# Designing a nanobody against the cyclic AMP receptor protein

The target is the cyclic AMP receptor protein of Gammaproteobacteria: MTLPGRIAQTLLNLAKQPDAMTHPDGMQIKITRQEIGQIVGCSRETVGRILKMLEDQNLISAHGKTIVVYGTR

The starting nanobody, numbered sequentially rather than by an antibody scheme: EVQLVESGGGLVQAGDSLRLSCTASGRTLSTYDVAWFRQAPGKEREFVSVIILSIGYTDYADSVRGRFSISADSAKNTVYLQMNSLKPEDTAVYYCAVGRKLTFDARKSPSGYDHWGQGTQVTVSS

This is the structural model for those sequences.
Amino acid sequence: MTLPGRIAQTLLNLAKQPDAMTHPDGMQIKITRQEIGQIVGCSRETVGRILKMLEDQNLISAHGKTIVVYGTR
Amino acid sequence: EVQLVESGGGLVQAGDSLRLSCTASGRTLSTYDVAWFRQAPGKEREFVSVIILSIGYTDYADSVRGRFSISADSAKNTVYLQMNSLKPEDTAVYYCAVGRKLTFDARKSPSGYDHWGQGTQVTVSS
Repeated sequence: MTLPGRIAQTLLNLAKQPDAMTHPDGMQIKITRQEIGQIVGCSRETVGRILKMLEDQNLISAHGKTIVVYGTR
Repeated sequence: EVQLVESGGGLVQAGDSLRLSCTASGRTLSTYDVAWFRQAPGKEREFVSVIILSIGYTDYADSVRGRFSISADSAKNTVYLQMNSLKPEDTAVYYCAVGRKLTFDARKSPSGYDHWGQGTQVTVSS
């Protein structure tokens, strides 16, 4: 799986964990770009670009460390 | 407008492998979500696998995870479904479908997809 695909999967996995919060559009998680980068093995700047790609694909919204993963529950 | 043609189906025995192809014409696939669904007689169309080509994300139904693999060849405008360790319960008509900018769960529903191929029959005998 590509790096953007691996980040998408990571966010989806976090959204399925018991500590994720419900949201009208899916599930809400709290995670920083630095933390994502540590999980998948890339810089926080690269994570930032990929999160924008995922937003453009209607998979998530990201504001600060708050990420809503769409179409989950 | 996009047109999709599936190929590669056939009659095989349990344990065999097949590779299905979904070739698109009219549009390049690179901006689409491409999914495989299957329908056994008397049953609803069920999700098999999806690829989001723009980001390389893939997912599978639990019943096929570890046995089936979805991939793409952008030069041939084609998506493949490699089906290994086939079981009689995999017998169905297999359809490819394309959609855009679906949410995670919407990608697993037939209603999210705008264009469908005609299907290719896969029959697995015991």

All structures and outcomes here are computed by a structural model, so they are plausible predictions that no measurement has confirmed.

## The CDR3 loop

What happens when the binder's CDR3 takes D105G and K108Y together? The design is inferior by the score to its parent, the best design so far. G105 keeps the backbone hydrogen bond to target G71 but loses the aspartate's packing there, and Y108 only grazes target L12. Binder F104 gains contacts with target A8 and Y70, to no net benefit. Lost packing or glycine's flexibility may be responsible, though neither mutation is isolated.

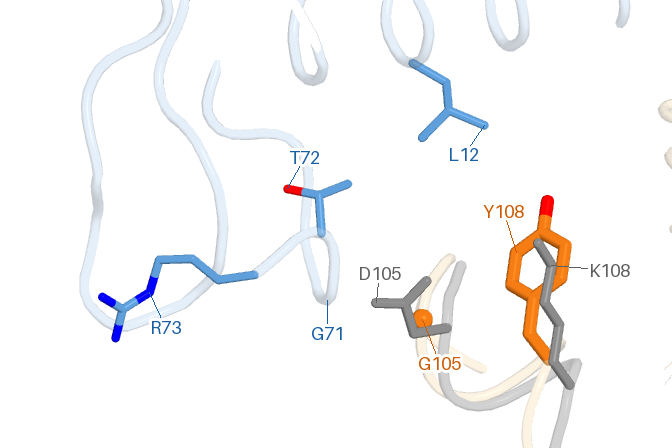
D105G and K108Y near target L12, G71, T72 and R73, with old side chains in gray, new ones in orange and target residues in blue. The close-ups each come from a single predicted structure, whose polar contacts are dashed; the description keeps to bonds found in a majority of the models.

How does a larger side chain fare in the same loop, with L102F? The modelled interface deteriorates. The leucine lightly touches target Q57, N58 and L59, and the phenylalanine only L59. CDR2 picks up packing on target M53 and L12, but binder K101 loses its backbone hydrogen bond to target N58, suggesting that the ring displaces its neighbour.

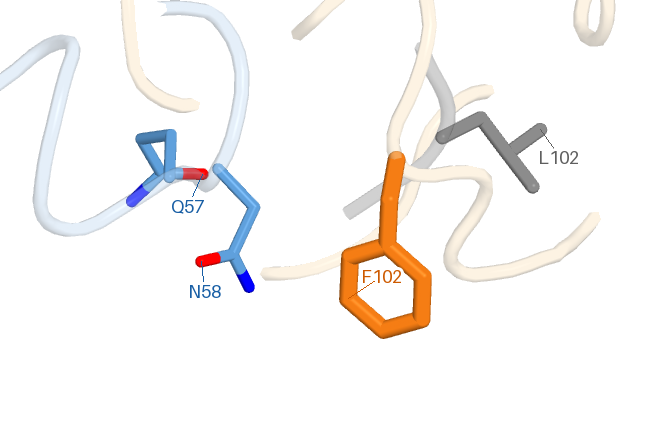
L102F beside target Q57 and N58.

## CDR2 and the target's helices

Can CDR2 turn polar, with I55Q and Y57S? By the score this design is far inferior, and the model cannot place it reliably. In the parent, I55 packs against target P4 and L54 while its backbone hydrogen-bonds to T2 and G5, and binder Y57 rests on target Q9. Giving up both a hydrophobic side chain and a ring probably removes too much packing.

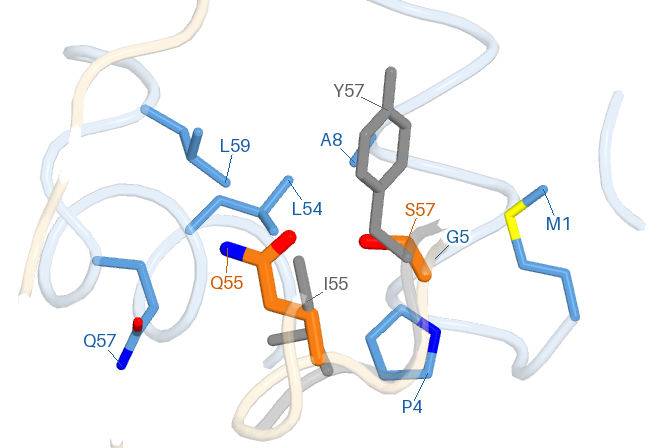
I55Q and Y57S laid onto the parent's pose, near target P4, G5, A8, L54 and L59.

What about I52Y and Y57Q in CDR2, with F104V in CDR3? The modelled interface deteriorates sharply, leaving no trustworthy pose. Binder I52 normally lies against target L59, and F104 nestles among target L12, L59, V69 and T72. Valine may underfill that largely hydrophobic patch, but crowding by Y52 or loss of the ring at binder position 57 could also matter.

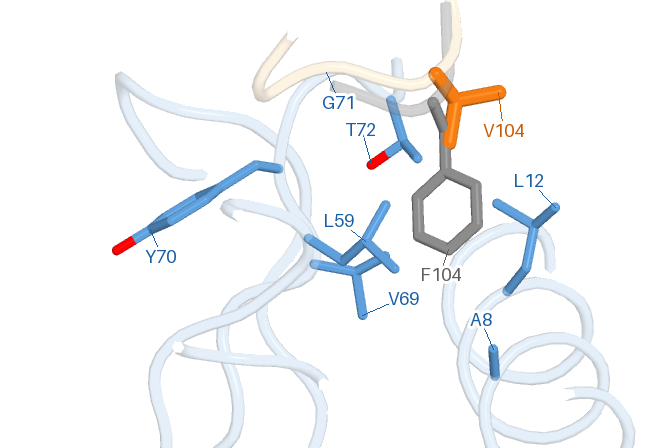
F104V laid onto the parent's pose, among target L12, L59, V69 and T72.

## CDR3 and the target's strand

Suppose R107D reverses a charge in CDR3? The result is greatly inferior by the score, with no dependable placement. The arginine merely brushes target Q57 and L59, so lost contacts explain little. A carboxylate may be costly so near a leucine, or it may disturb the loop.

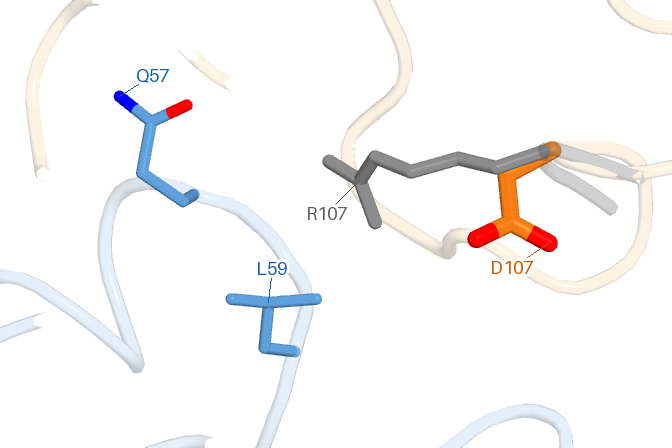
R107D laid onto the parent's pose, near target Q57 and L59.

Does stiffening CDR3 with T103P make a difference? The design is about level with the parent, which stays in place. Proline packs on target Y70 as threonine does. Binder K101 adds packing on target Q57, and F104 forms a backbone hydrogen bond with target Y70, yet these extra contacts bring no clear advantage.

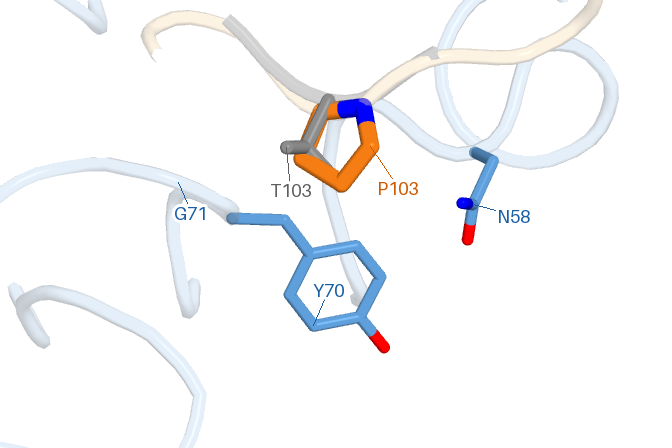
T103P beside target N58, Y70 and G71.

## The CDR2 loop and its neighbours

And if T103P comes with Y57F in CDR2 and S109R in CDR3? The modelled interface improves, and all three mutations pass into the new parent. Without the hydroxyl, the ring at binder position 57 packs on target A8 as well as Q9. The contacts seen with T103P return, while position 109 has no lasting contact before or after. Since proline alone is neutral, a better fit of F57 against the helix is a reasonable inference, although R109 or the combination may contribute.

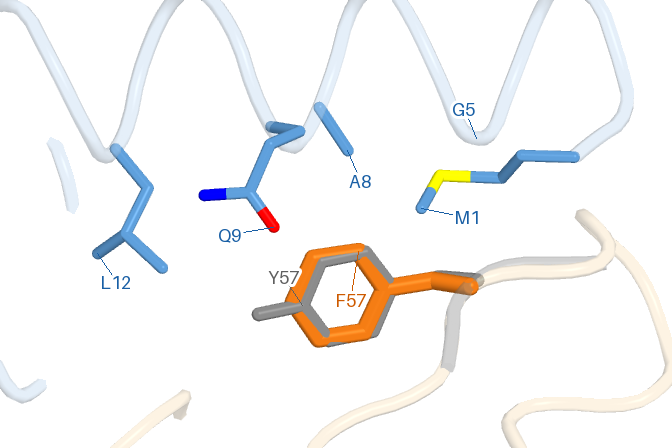
Y57F near target G5, A8, Q9 and L12.

Is one hydrophobic residue as good as another in I55M? The design is far inferior by the score. Methionine retains the backbone bonds to target T2 and G5 and the packing on P4 and L54, and even reaches L59. The contacts therefore do not explain the drop. Perhaps compact, branched isoleucine fits at less cost than a long, flexible chain.

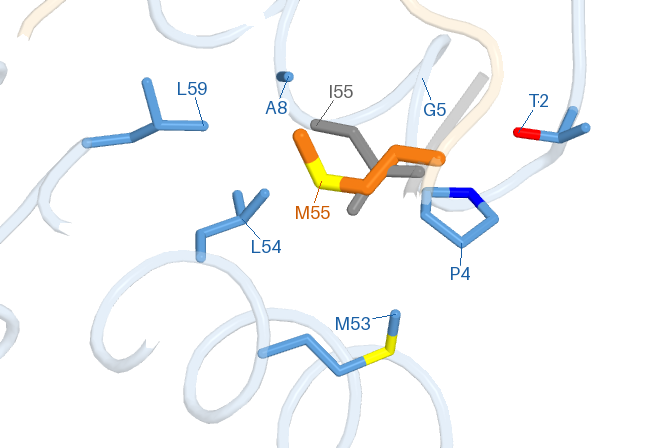
I55M among target T2, P4, G5, L54 and L59.

What does S54V do next door? This design is superior by the score and becomes the parent. Binder S54 hydrogen-bonds to target Q57 in the starting design, but in the current parent it only skims M53 and Q57. Valine packs against Q57, so a nonpolar contact appears more useful than a hydroxyl with no firm partner.

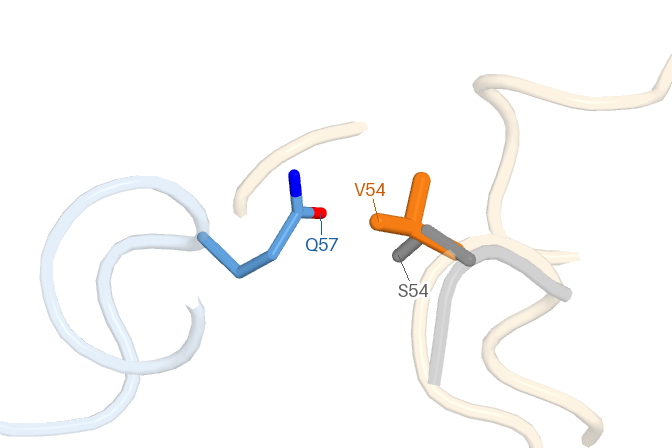
S54V beside target Q57.

How do D33H in CDR1, I55P in CDR2 and K101R in CDR3 work together? The modelled interface deteriorates severely, and no convincing pose emerges. In the parent, D33 grazes target Q57, while K101 packs on it and hydrogen-bonds to N58. Proline lacks an amide hydrogen and restricts the backbone, which could disrupt the bonds I55 makes to target T2 and G5. The other mutations may share the blame.

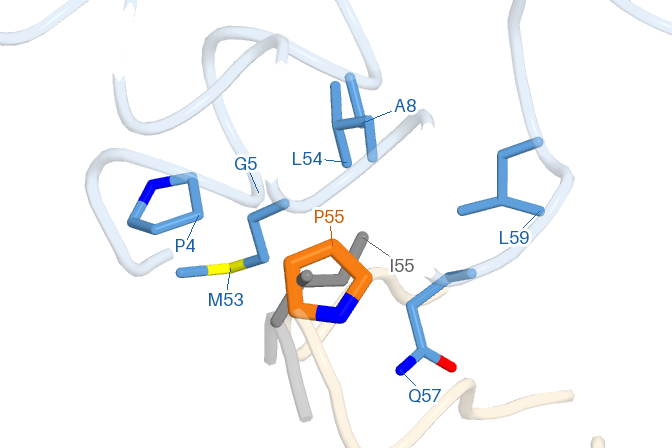
I55P near target P4, G5, A8, L54 and L59.

## Where the loops meet the target

What follows from pairing L53I in CDR2 with D105G in CDR3? The score marks this design as inferior. Neither residue at binder position 53 touches the target consistently. Glycine again keeps the backbone bond to target G71 and forfeits the packing, and a new hydrogen bond from binder K101 to the backbone of target D56 does not compensate. The repetition casts suspicion on D105G without proving the case.

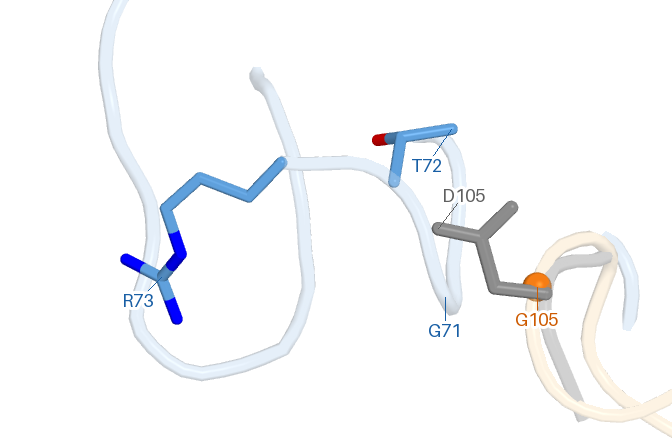
D105G beside target G71, T72 and R73.

Can serine serve in both loops, through I55S and P103S? The design is far inferior by the score, and its position on the target is uncertain. The parent's I55 covers target P4 and L54, and P103 rests on Y70. Small polar side chains would probably cover both poorly. Position 55 is the likelier cause, since position 103 accepts either threonine or proline.

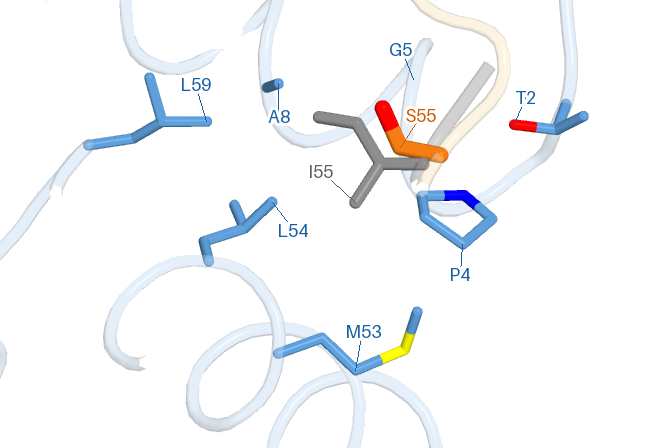
I55S laid onto the parent's pose, near target T2, P4, G5 and L54.

Where do D33N, I52V and D105G, one in each CDR, lead? The modelled interface deteriorates greatly. N33 loses the faint contact with target Q57, the shorter V52 leaves L59 and barely reaches Q57, and G105 retains only its backbone bond to G71. Binder R107 now packs on target L59, and F57 shifts from A8 to L12. Shrinking side chains in both CDR2 and CDR3 may let the binder settle differently.

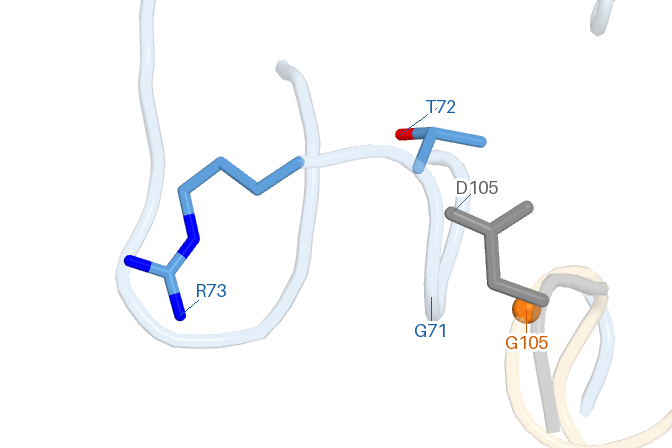
D105G with target G71, T72 and R73.

What if the mutations are I52G and D105S? A far inferior design results, by the score. S105 preserves the packing and backbone bond at target G71 and adds another hydrogen bond to it, while binder F57 gains target L12. G52, however, loses target L59 entirely. That missing hydrophobic support seems the likelier cause, though the lost charge at position 105 may count too.

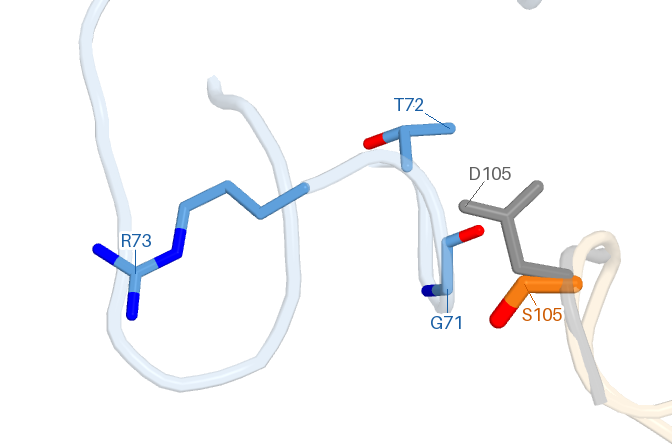
D105S beside target G71, T72 and R73.

## The far end of CDR3

How does CDR3 respond to L102I with D105E? Here the modelled interface deteriorates steeply. The longer glutamate keeps its contacts with target G71 and forms a salt bridge with K16, and binder F104 gains target A8. I102 still brushes target L59 but leaves Q57 and N58. These changes hardly explain so large a loss; branching near the backbone at position 102 may distort the loop, and an exposed salt bridge often earns little.

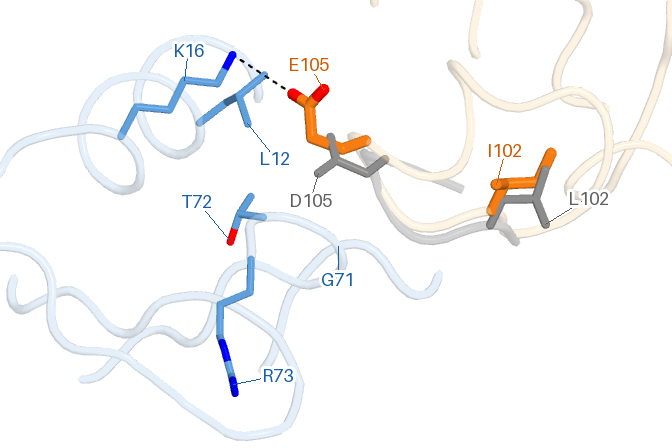
D105E and L102I with target L12, K16, G71, T72 and R73.

What comes of replacing two positive residues, with R107L and K108Y? The design is superior by the score, and both mutations are carried forward. L107 gives up the arginine's light contacts with target Q57 and L59, while Y108 just reaches L12, where lysine has no steady contact. Binder K101 gains a hydrogen bond to the backbone of target D56. The benefit may be indirect, through loop shape, and cannot be assigned to either mutation. It does show that R107's positive charge is dispensable here, and that K108Y fares differently without D105G and in this later parent.

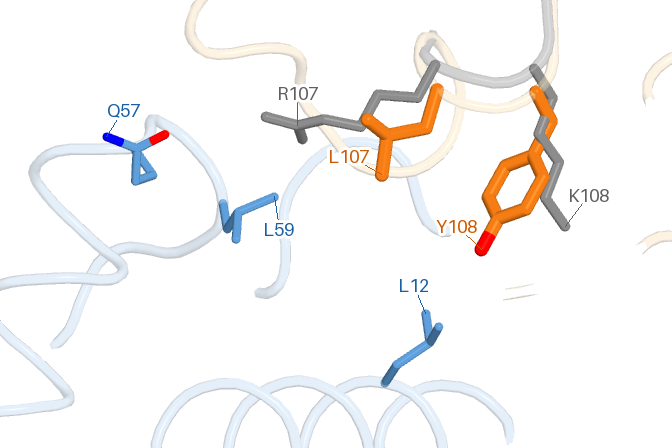
R107L and K108Y near target L12, Q57 and L59.

Does it matter if Y108D puts an acid in place of that ring? By the score, the design is far inferior. The slight contact with target L12 disappears, and binder F104 loses both its backbone bond to target Y70 and its packing on T72. The earlier lysine is compatible with that T72 packing, so aspartate itself may be unsettling the loop around F104.

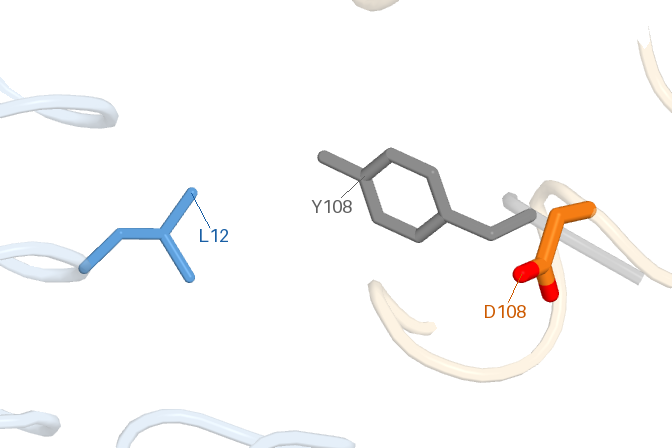
Y108D near target L12.

## What the target asks of a binder

The best design carries S54V, Y57F, T103P, R107L, K108Y and S109R. It is far superior to the start by the score, and its interface is predicted with confidence.

Its sequence is: EVQLVESGGGLVQAGDSLRLSCTASGRTLSTYDVAWFRQAPGKEREFVSVIILVIGFTDYADSVRGRFSISADSAKNTVYLQMNSLKPEDTAVYYCAVGRKLPFDALYRPSGYDHWGQGTQVTVSS

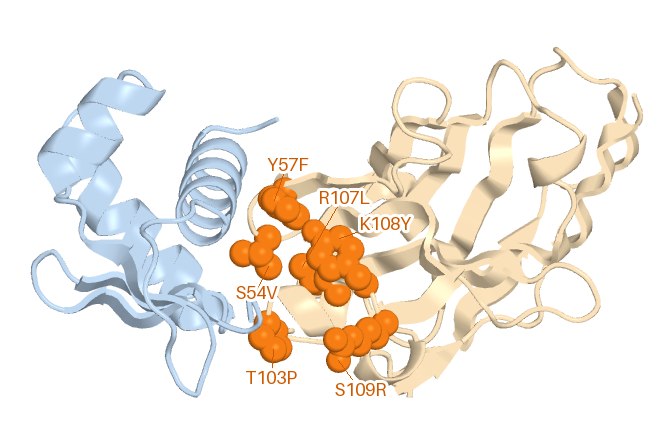
The whole final complex, with the target in pale blue, the binder in pale orange and side chains that differ from the start as orange spheres.

In CDR2, the predictions favor nonpolar side chains of the right shape: I52 against target L59, V54 against Q57, F57 along A8 and Q9, and especially I55 against P4 and L54, with its backbone bonded to T2 and G5.

In CDR3, they favor the large aromatic F104 among target L12, L59, V69 and T72, with the backbones of F104 and D105 bonded to Y70 and G71. K101 engages target D56, Q57 and N58, leucine suits position 102, and proline or threonine covers target Y70 from position 103. L107 and Y108 are favored as a pair, despite little direct contact.

The predictions argue against acids at binder positions 107 and 108, a ring at 102, and even a conservative replacement of I55. Every design altering I52 or D105 is also inferior, though always with other mutations present. Extra hydrogen bonds or a salt bridge offer no assurance of a better modelled interface; close packing and preserved backbone bonds appear to be the safer guide.